# Mutations in a minibinder against a DUF2384 protein

The binder covers a surface made of helical segments, a loop bearing an arginine, and the target's C-terminal tail. Aromatic and aliphatic side chains lie there among polar groups and exposed backbone. The target is a DUF2384 domain-containing protein from Gammaproteobacteria, and the binder is a minibinder of 76 residues.

Target sequence: MNIGTVYKPKAPVRMSVSLLATLSLPTQPVDAHMRILAGFSSDIVARLSSEIKIDEMTICQWVGISRATYHRKIKDDKKVFSVEHSGKFYMFVKVLDTAIQLFNGDVSAVIQWLQSPARALGGERPLQMLSTPTGVEAVIDLIGQIEHGVIS

Starting binder sequence: MSEKALRELIAYYNRQLKAEGIGISVEFEVLGNGVKYLVVELPDGSHQEVPAAIATEKRMKRVMDKAVAQWRRKNQ

A model of the two together, with the target as the first chain:
């Protein structure tokens, strides 16, 4: 995942319900696997953009979907993302959902935190860690450590 | 909590740690992008960074209790 420009939220955004639920995405791993294989509808990026107030192209950049690919998908009769892009999108939303819960619904603070270096990640930004499955696992573990006060 | 309240809490913890001879430090760190953390660090380099956005007396007590317990296990 390439992080070119640090994005600052334009307005405060708070959520009172799960982001996964808001997007009608499953929480259980087996269900998520099946939905990813089917491919997410191309409008899923716009729906996330509306919920977290981050523009669609920034979300695509964070998830690893090129501008050209995105524009083709929103015009295509099939209108679903590949398994690869759907998987990356799901994992990004799962990390967001988990962090938003830690931050008591404060989406703006989550977006800032994702872009900030963390000692627990060896100085990497959480958002940069999301480029690999093991990096995603590390970020989810870190959120749990902060929530429970674990010293690492 | 306000930044002022957080700094007062940090000062309180550092006084108590010093009085008890516990080698843990608590610091308020501001990153270049303005993001703020409370950093709890043990002498062996283990640590916890708590985003100021979610720092409360309850959360900090939980972190400090665990840090002290860990320090004591390693200093038996």
């Amino acid at each position: 995942m390439n992080i070119g420009t640090v994005y600052k939220p334009k307005a405060p955004v708070r959520m009172s319900v799960s982001l996964l639920a808001t997007l009608s995405l499953p929480t259980q791993p087996v269900d998520a696997h099946m939905r990813i294989l089917a491919g997410f509808s191309s409008d899923i990026v716009a729906r996330l953009s509306s919920e977290i107030k981050i523009d669609e192209m920034t979300i695509c950049q964070w998830v690893g979907i090129s501008r050209a690919t995105y524009h083709r998908k929103i015009k295509d009769d099939k209108k679903v993302f590949s398994v690869e892009h759907s998987g990356k999108f799901y994992m990004f939303v799962k990390v967001l959902d988990t962090a938003i819960q830690l931050f008591n619904g404060d989406v703006s603070a989550v977006i800032q935190w994702l872009q900030s270096p963390a000692r627990a990640l060896g100085g990497e930004r959480p958002l940069q860690m999301l480029s690999t499955p093991t990096g995603v696992e590390a970020v989810i573990d870190l959120i749990g450590q902060i929530e429970h006060g674990v010293i690492s | 909590m306000s930044e002022k309240a957080l700094r007062e809490l940090i000062a309180y913890y550092n006084r108590q740690l010093k009085a008890e001879g516990i080698g843990i430090s608590v610091e308020f760190e501001v990153l270049g992008n303005g993001v703020k953390y409370l950093v709890v660090e043990l002498p062996d380099g283990s640590h916890q960074e708590v985003p100021a956005a979610i720092a409360t007396e309850k959360r900090m007590k939980r972190v400090m209790d665990k840090a002290v317990a860990q320090w004591r296990r390693k200093n038996q």

All structures and effects on binding described here come from a computer model's assessment of the interface, and none is measured. Each candidate is compared with its parent, the best design up to that point.

1. What does K66M do to a binder whose K66, in its second helix, hydrogen-bonds to the backbone of target H148? Predicted affinity is about the same, and the starting design remains the parent. Methionine gives up the hydrogen bond and rests against target G149 and V150. Either the new packing offsets the loss, or neither contact matters much.

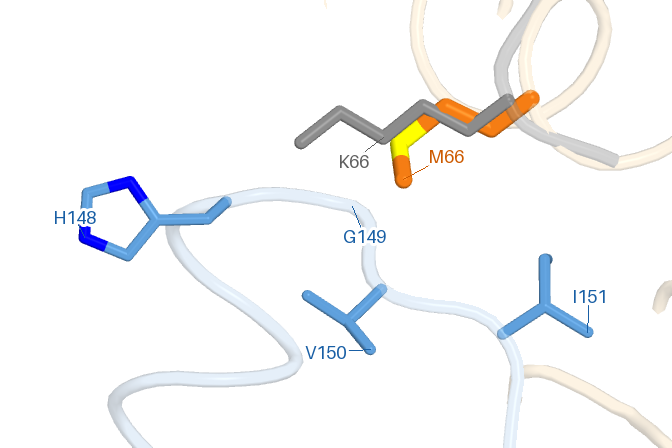
K66M is shown with target H148, G149, V150 and I151, with the old side chain in gray, the new one in orange and target residues in blue. Dashes in these pictures mark polar contacts in a single prediction; the discussion ignores those that don't recur across predictions.

2. Binder H47, on the third strand, lies against target R119 and forms backbone hydrogen bonds with target S152. How does H47E compare? It ranks far worse and is dropped. The model cannot place this candidate reliably, so there are no new contacts to read. Glutamate might seem a natural partner for arginine, but it removes a flat ring and may bring negative charge too near the target's C-terminus.

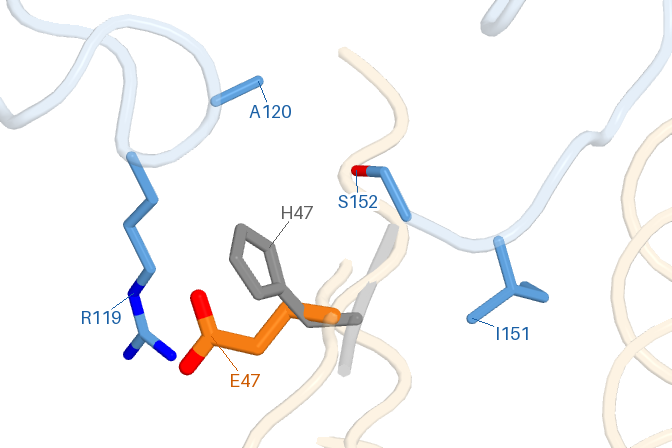
H47E is laid onto the parent's pose beside target R119, A120, I151 and S152.

3. On the same strand, binder E49 meets target R119 through packing, a salt bridge and a hydrogen bond to its backbone. What follows from E49Y? Predicted affinity is far lower, and the parent stays. No dependable arrangement of the complex emerges. Tyrosine cannot supply the charge, and its bulky ring probably cannot reproduce the glutamate's fit against the target loop.

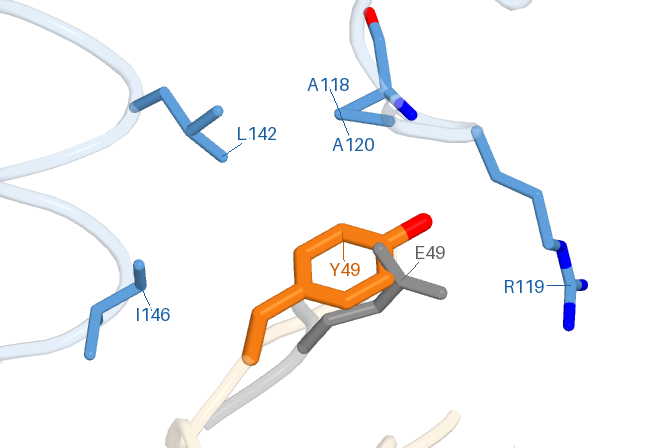
E49Y appears with target A118, R119, A120, L142 and I146.

4. Binder S46, also on the third strand, only grazes target I151 and S152. Does S46N change the ranking? The candidate ranks about level with the parent and is not kept. The longer asparagine does settle against target S152, but a small contact with the last residue of the chain seems to be worth little.

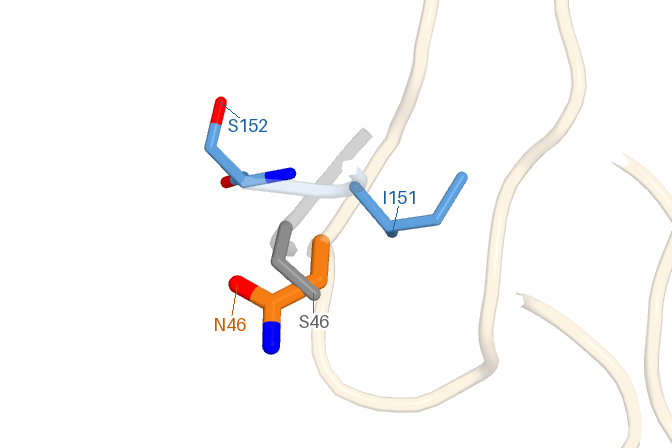
S46N is drawn beside target I151 and S152.

5. What if H47Q replaces the binder histidine that lies against target R119 and pairs with the backbone of target S152? Predicted affinity is essentially unchanged, so histidine stays. Glutamine preserves the packing and the backbone pairing and adds a hydrogen bond to target R119. Elsewhere, binder E41 loses its salt bridge to that arginine, and binder Q48 its hydrogen bond to target Q145. Because glutamine is shaped much like glutamate, negative charge is the likely problem with H47E.

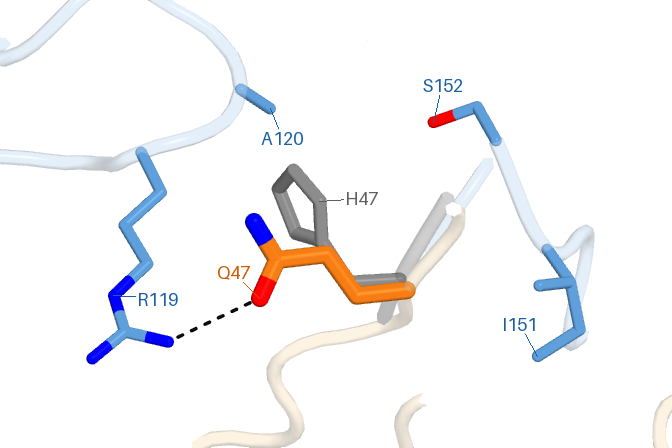
H47Q is shown among target R119, A120, I151 and S152.

6. From the second helix, binder R59 hydrogen-bonds to the backbone of target I146 and E147. Where does R59D rank? Far worse than the parent, which is retained. The binding geometry becomes too uncertain to assign contacts. Arginine plausibly suits the carbonyl oxygens exposed at the end of this target helix, whereas aspartate is short, negative and unable to donate those hydrogen bonds.

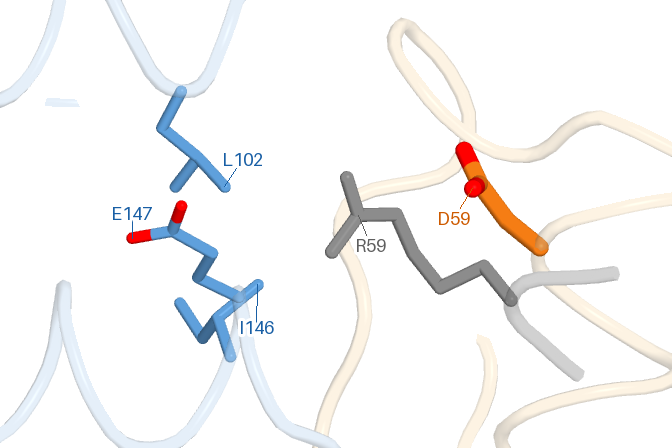
R59D appears with target L102, I146 and E147.

7. Binder V35, on the second strand, touches target Q112 and S116. What is the effect of V35F? Predicted affinity is far higher, and this candidate becomes the parent. Phenylalanine keeps both contacts and also reaches target F103 and W113. Binder N33 gains a backbone hydrogen bond to target Q112, while binder Q48 loses its packing against target I151. The ring probably fills space beside the target's aromatic side chains that valine is too small to occupy.

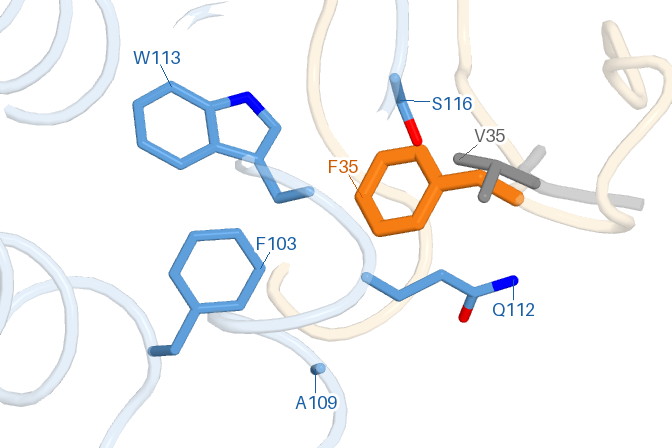
V35F is drawn with target F103, A109, Q112, W113 and S116.

8. In this parent, binder H47 still rests on target R119 and pairs backbone to backbone with target S152. How does H47F fare? It ranks better and is carried forward, making the parent V35F+H47F. The new ring covers target A120 as well as R119, and the backbone pairing persists with a further hydrogen bond to target S152. Binder E29 and E49 lose salt bridges to target R119. A broad, uncharged ring against the arginine and its neighbor apparently outweighs those losses.

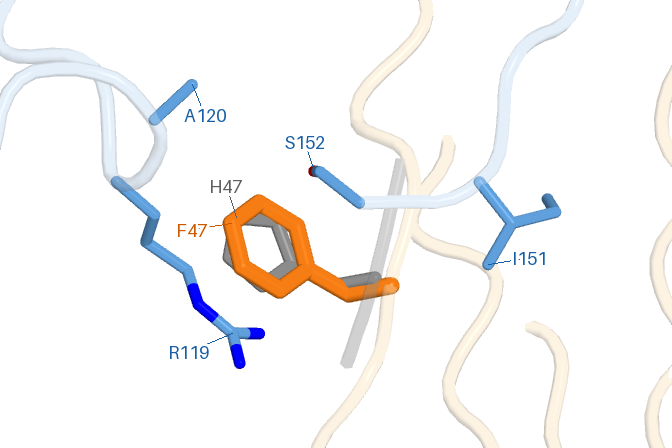
H47F is shown next to target R119, A120, I151 and S152.

9. What happens when K66S shortens the binder lysine that hydrogen-bonds to the backbone of target H148? The ranking hardly moves, and the parent keeps lysine. Serine bonds to the backbone of target G149 instead. With lysine, methionine and serine all tolerated, this position seems to demand no particular chemistry.

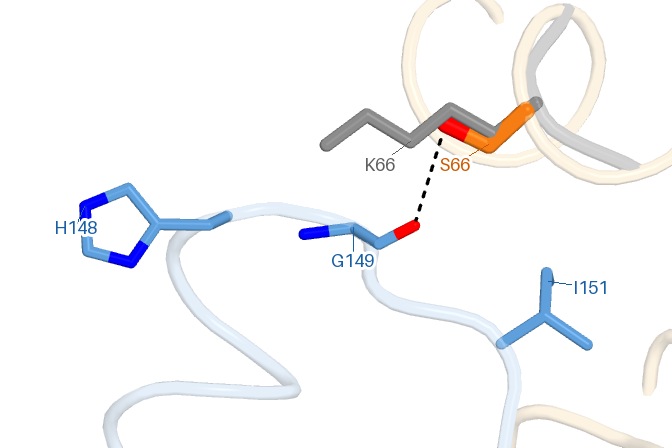
K66S appears beside target H148, G149 and I151.

10. Binder A67, in the second helix, sits against target I151. Does A67M alter predicted affinity? It stays about the same, and the mutation is left behind. Methionine touches the same isoleucine. Nearby, binder F47 gains contact with target S152, and binder Q48 trades its hydrogen bond to target Q145 for packing and a hydrogen bond at target G149. The extra bulk appears to rearrange contacts without a net benefit.

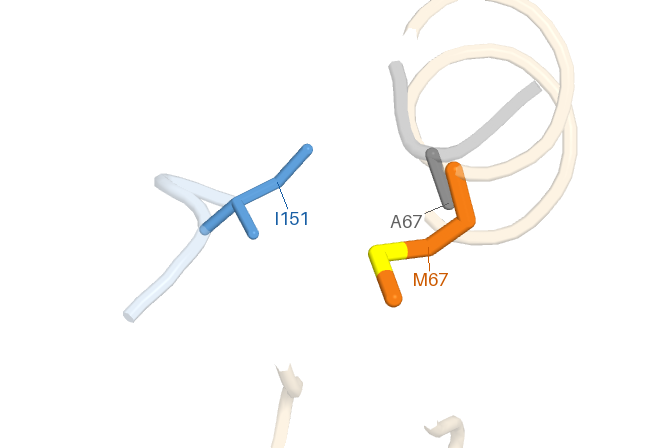
A67M is drawn with target I151.

11. Binder F47 covers target R119 and A120 while its backbone bonds to target S152. What comes of F47L? The candidate ranks worse, so phenylalanine remains. Leucine holds the contact with target R119 and the backbone pairing, but loses target A120 and the additional bond to S152. The salt bridges from binder E29 and E49 to target R119 return without making up the difference. This suggests that the ring's breadth matters beyond simple hydrophobicity.

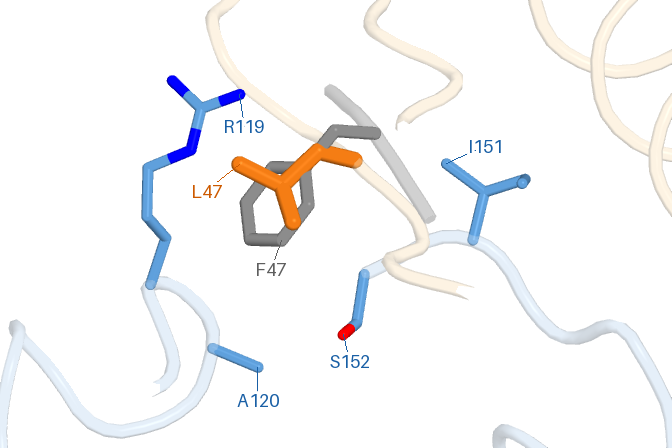
F47L is shown with target R119, A120, I151 and S152.

12. Binder Q48, on the third strand, hydrogen-bonds to the backbone of target Q145 and V150. How does Q48L compare with the parent? Its predicted affinity is higher, and the parent becomes V35F+H47F+Q48L. Leucine nestles among target I146, G149, V150 and I151. Binder L42 now packs against target I151 in place of binder A67 and Q70, and binder S46 meets target S152. These largely nonpolar surroundings probably reward burying a leucine more than satisfying a polar amide.

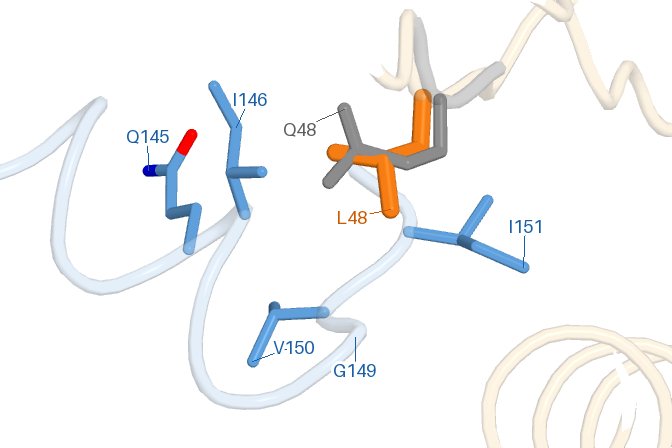
Q48L appears among target Q145, I146, G149, V150 and I151.

13. What does G45Q do on the third strand, where the binder's glycine has only glancing contact with target R119? It leaves predicted affinity much as it is and is not adopted. Glutamine merely brushes target R119 and S152, so the position is probably too peripheral for this side chain to contribute.

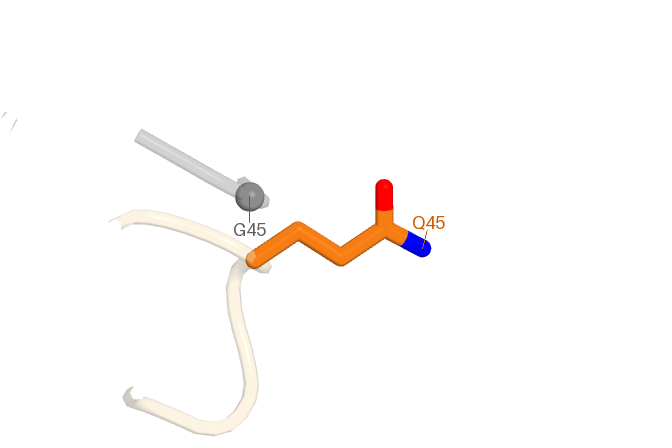
G45Q is shown with no target residue near enough to be drawn.

14. Binder L48 is surrounded by target I146, G149, V150 and I151. Where does L48F place? It ranks worse, and leucine is kept. Phenylalanine loses target I146 while retaining the others. Binder F47 gains contact with target S152 as binder S46 loses it, and binder Y37 loses a hydrogen bond to the backbone of target P117. The rigid ring may fit this site poorly and shift the neighboring strand.

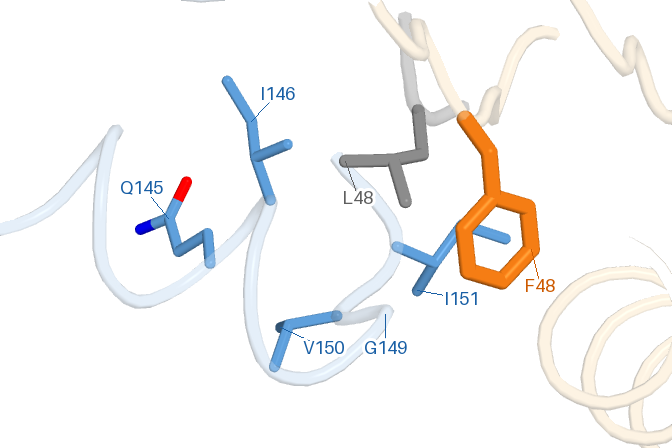
L48F is drawn with target Q145, I146, G149, V150 and I151.

15. Binder E49 now lies against target R119 and hydrogen-bonds to its backbone, without a salt bridge. What is the result of E49I? Predicted affinity is lower, so the parent stands. Isoleucine loses both contacts and only skims target I146. Binder Y37 also loses its packing against target W113 and its bond to target P117. Together with E49Y, this suggests that glutamate helps seat the target loop through its backbone hydrogen bond.

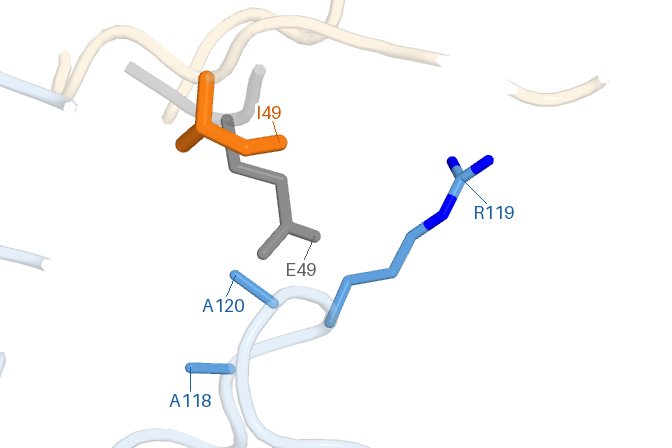
E49I appears beside target A118, R119 and A120.

16. On the second strand, binder E41 forms a salt bridge with target R119. How does E41V rank? About the same as the parent, which stays in place. Valine scarcely reaches the arginine, but binder E49 regains a salt bridge to it. One glutamate apparently can stand in for the other as the charge partner.

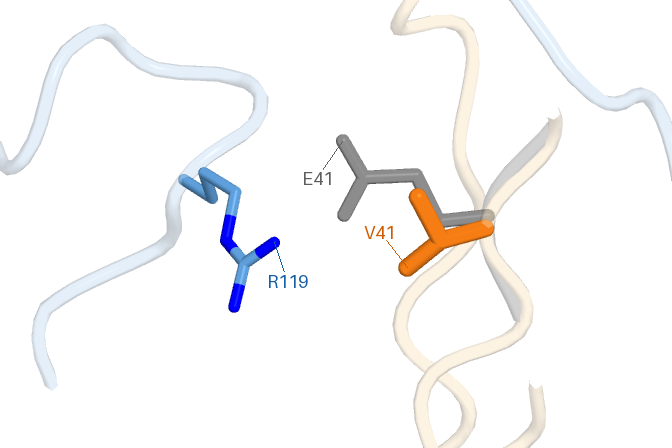
E41V is shown with target R119.

The best design overall is V35F+H47F+Q48L. It ranks far better than the start, and its interface is predicted with confidence.

Final binder sequence: MSEKALRELIAYYNRQLKAEGIGISVEFEVLGNGFKYLVVELPDGSFLEVPAAIATEKRMKRVMDKAVAQWRRKNQ

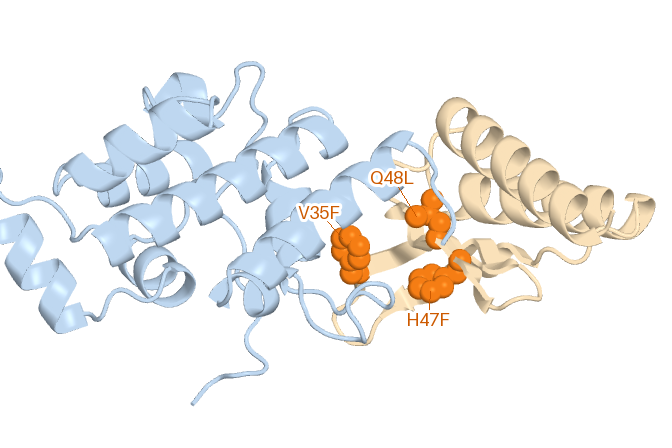
The whole final complex is shown with the target in pale blue, the binder in pale orange and the side chains of V35F+H47F+Q48L as orange spheres.

Against this target, the predictions favor well-fitted nonpolar side chains on the binder's strands. Binder position 35 is best served by an aromatic ring that reaches target W113 alongside Q112 and S116. Position 47 favors an uncharged ring across target R119 and A120, with its backbone paired to target S152. Position 48 favors leucine between target I146 and the tail. Binder P51, A53 and I54 add packing around target F103, although no candidate tests them.

The predictions also favor keeping two polar binder residues that bond to the target's backbone: E49 at target R119, and R59 at target I146 and E147. They disfavor glutamate at binder position 47, aspartate at 59, and tyrosine or isoleucine at 49. Shape matters among hydrophobic residues too, since leucine ranks below phenylalanine at 47 and above it at 48. Binder positions 41, 45, 46, 66 and 67 accept the mutations tried with little change in predicted affinity.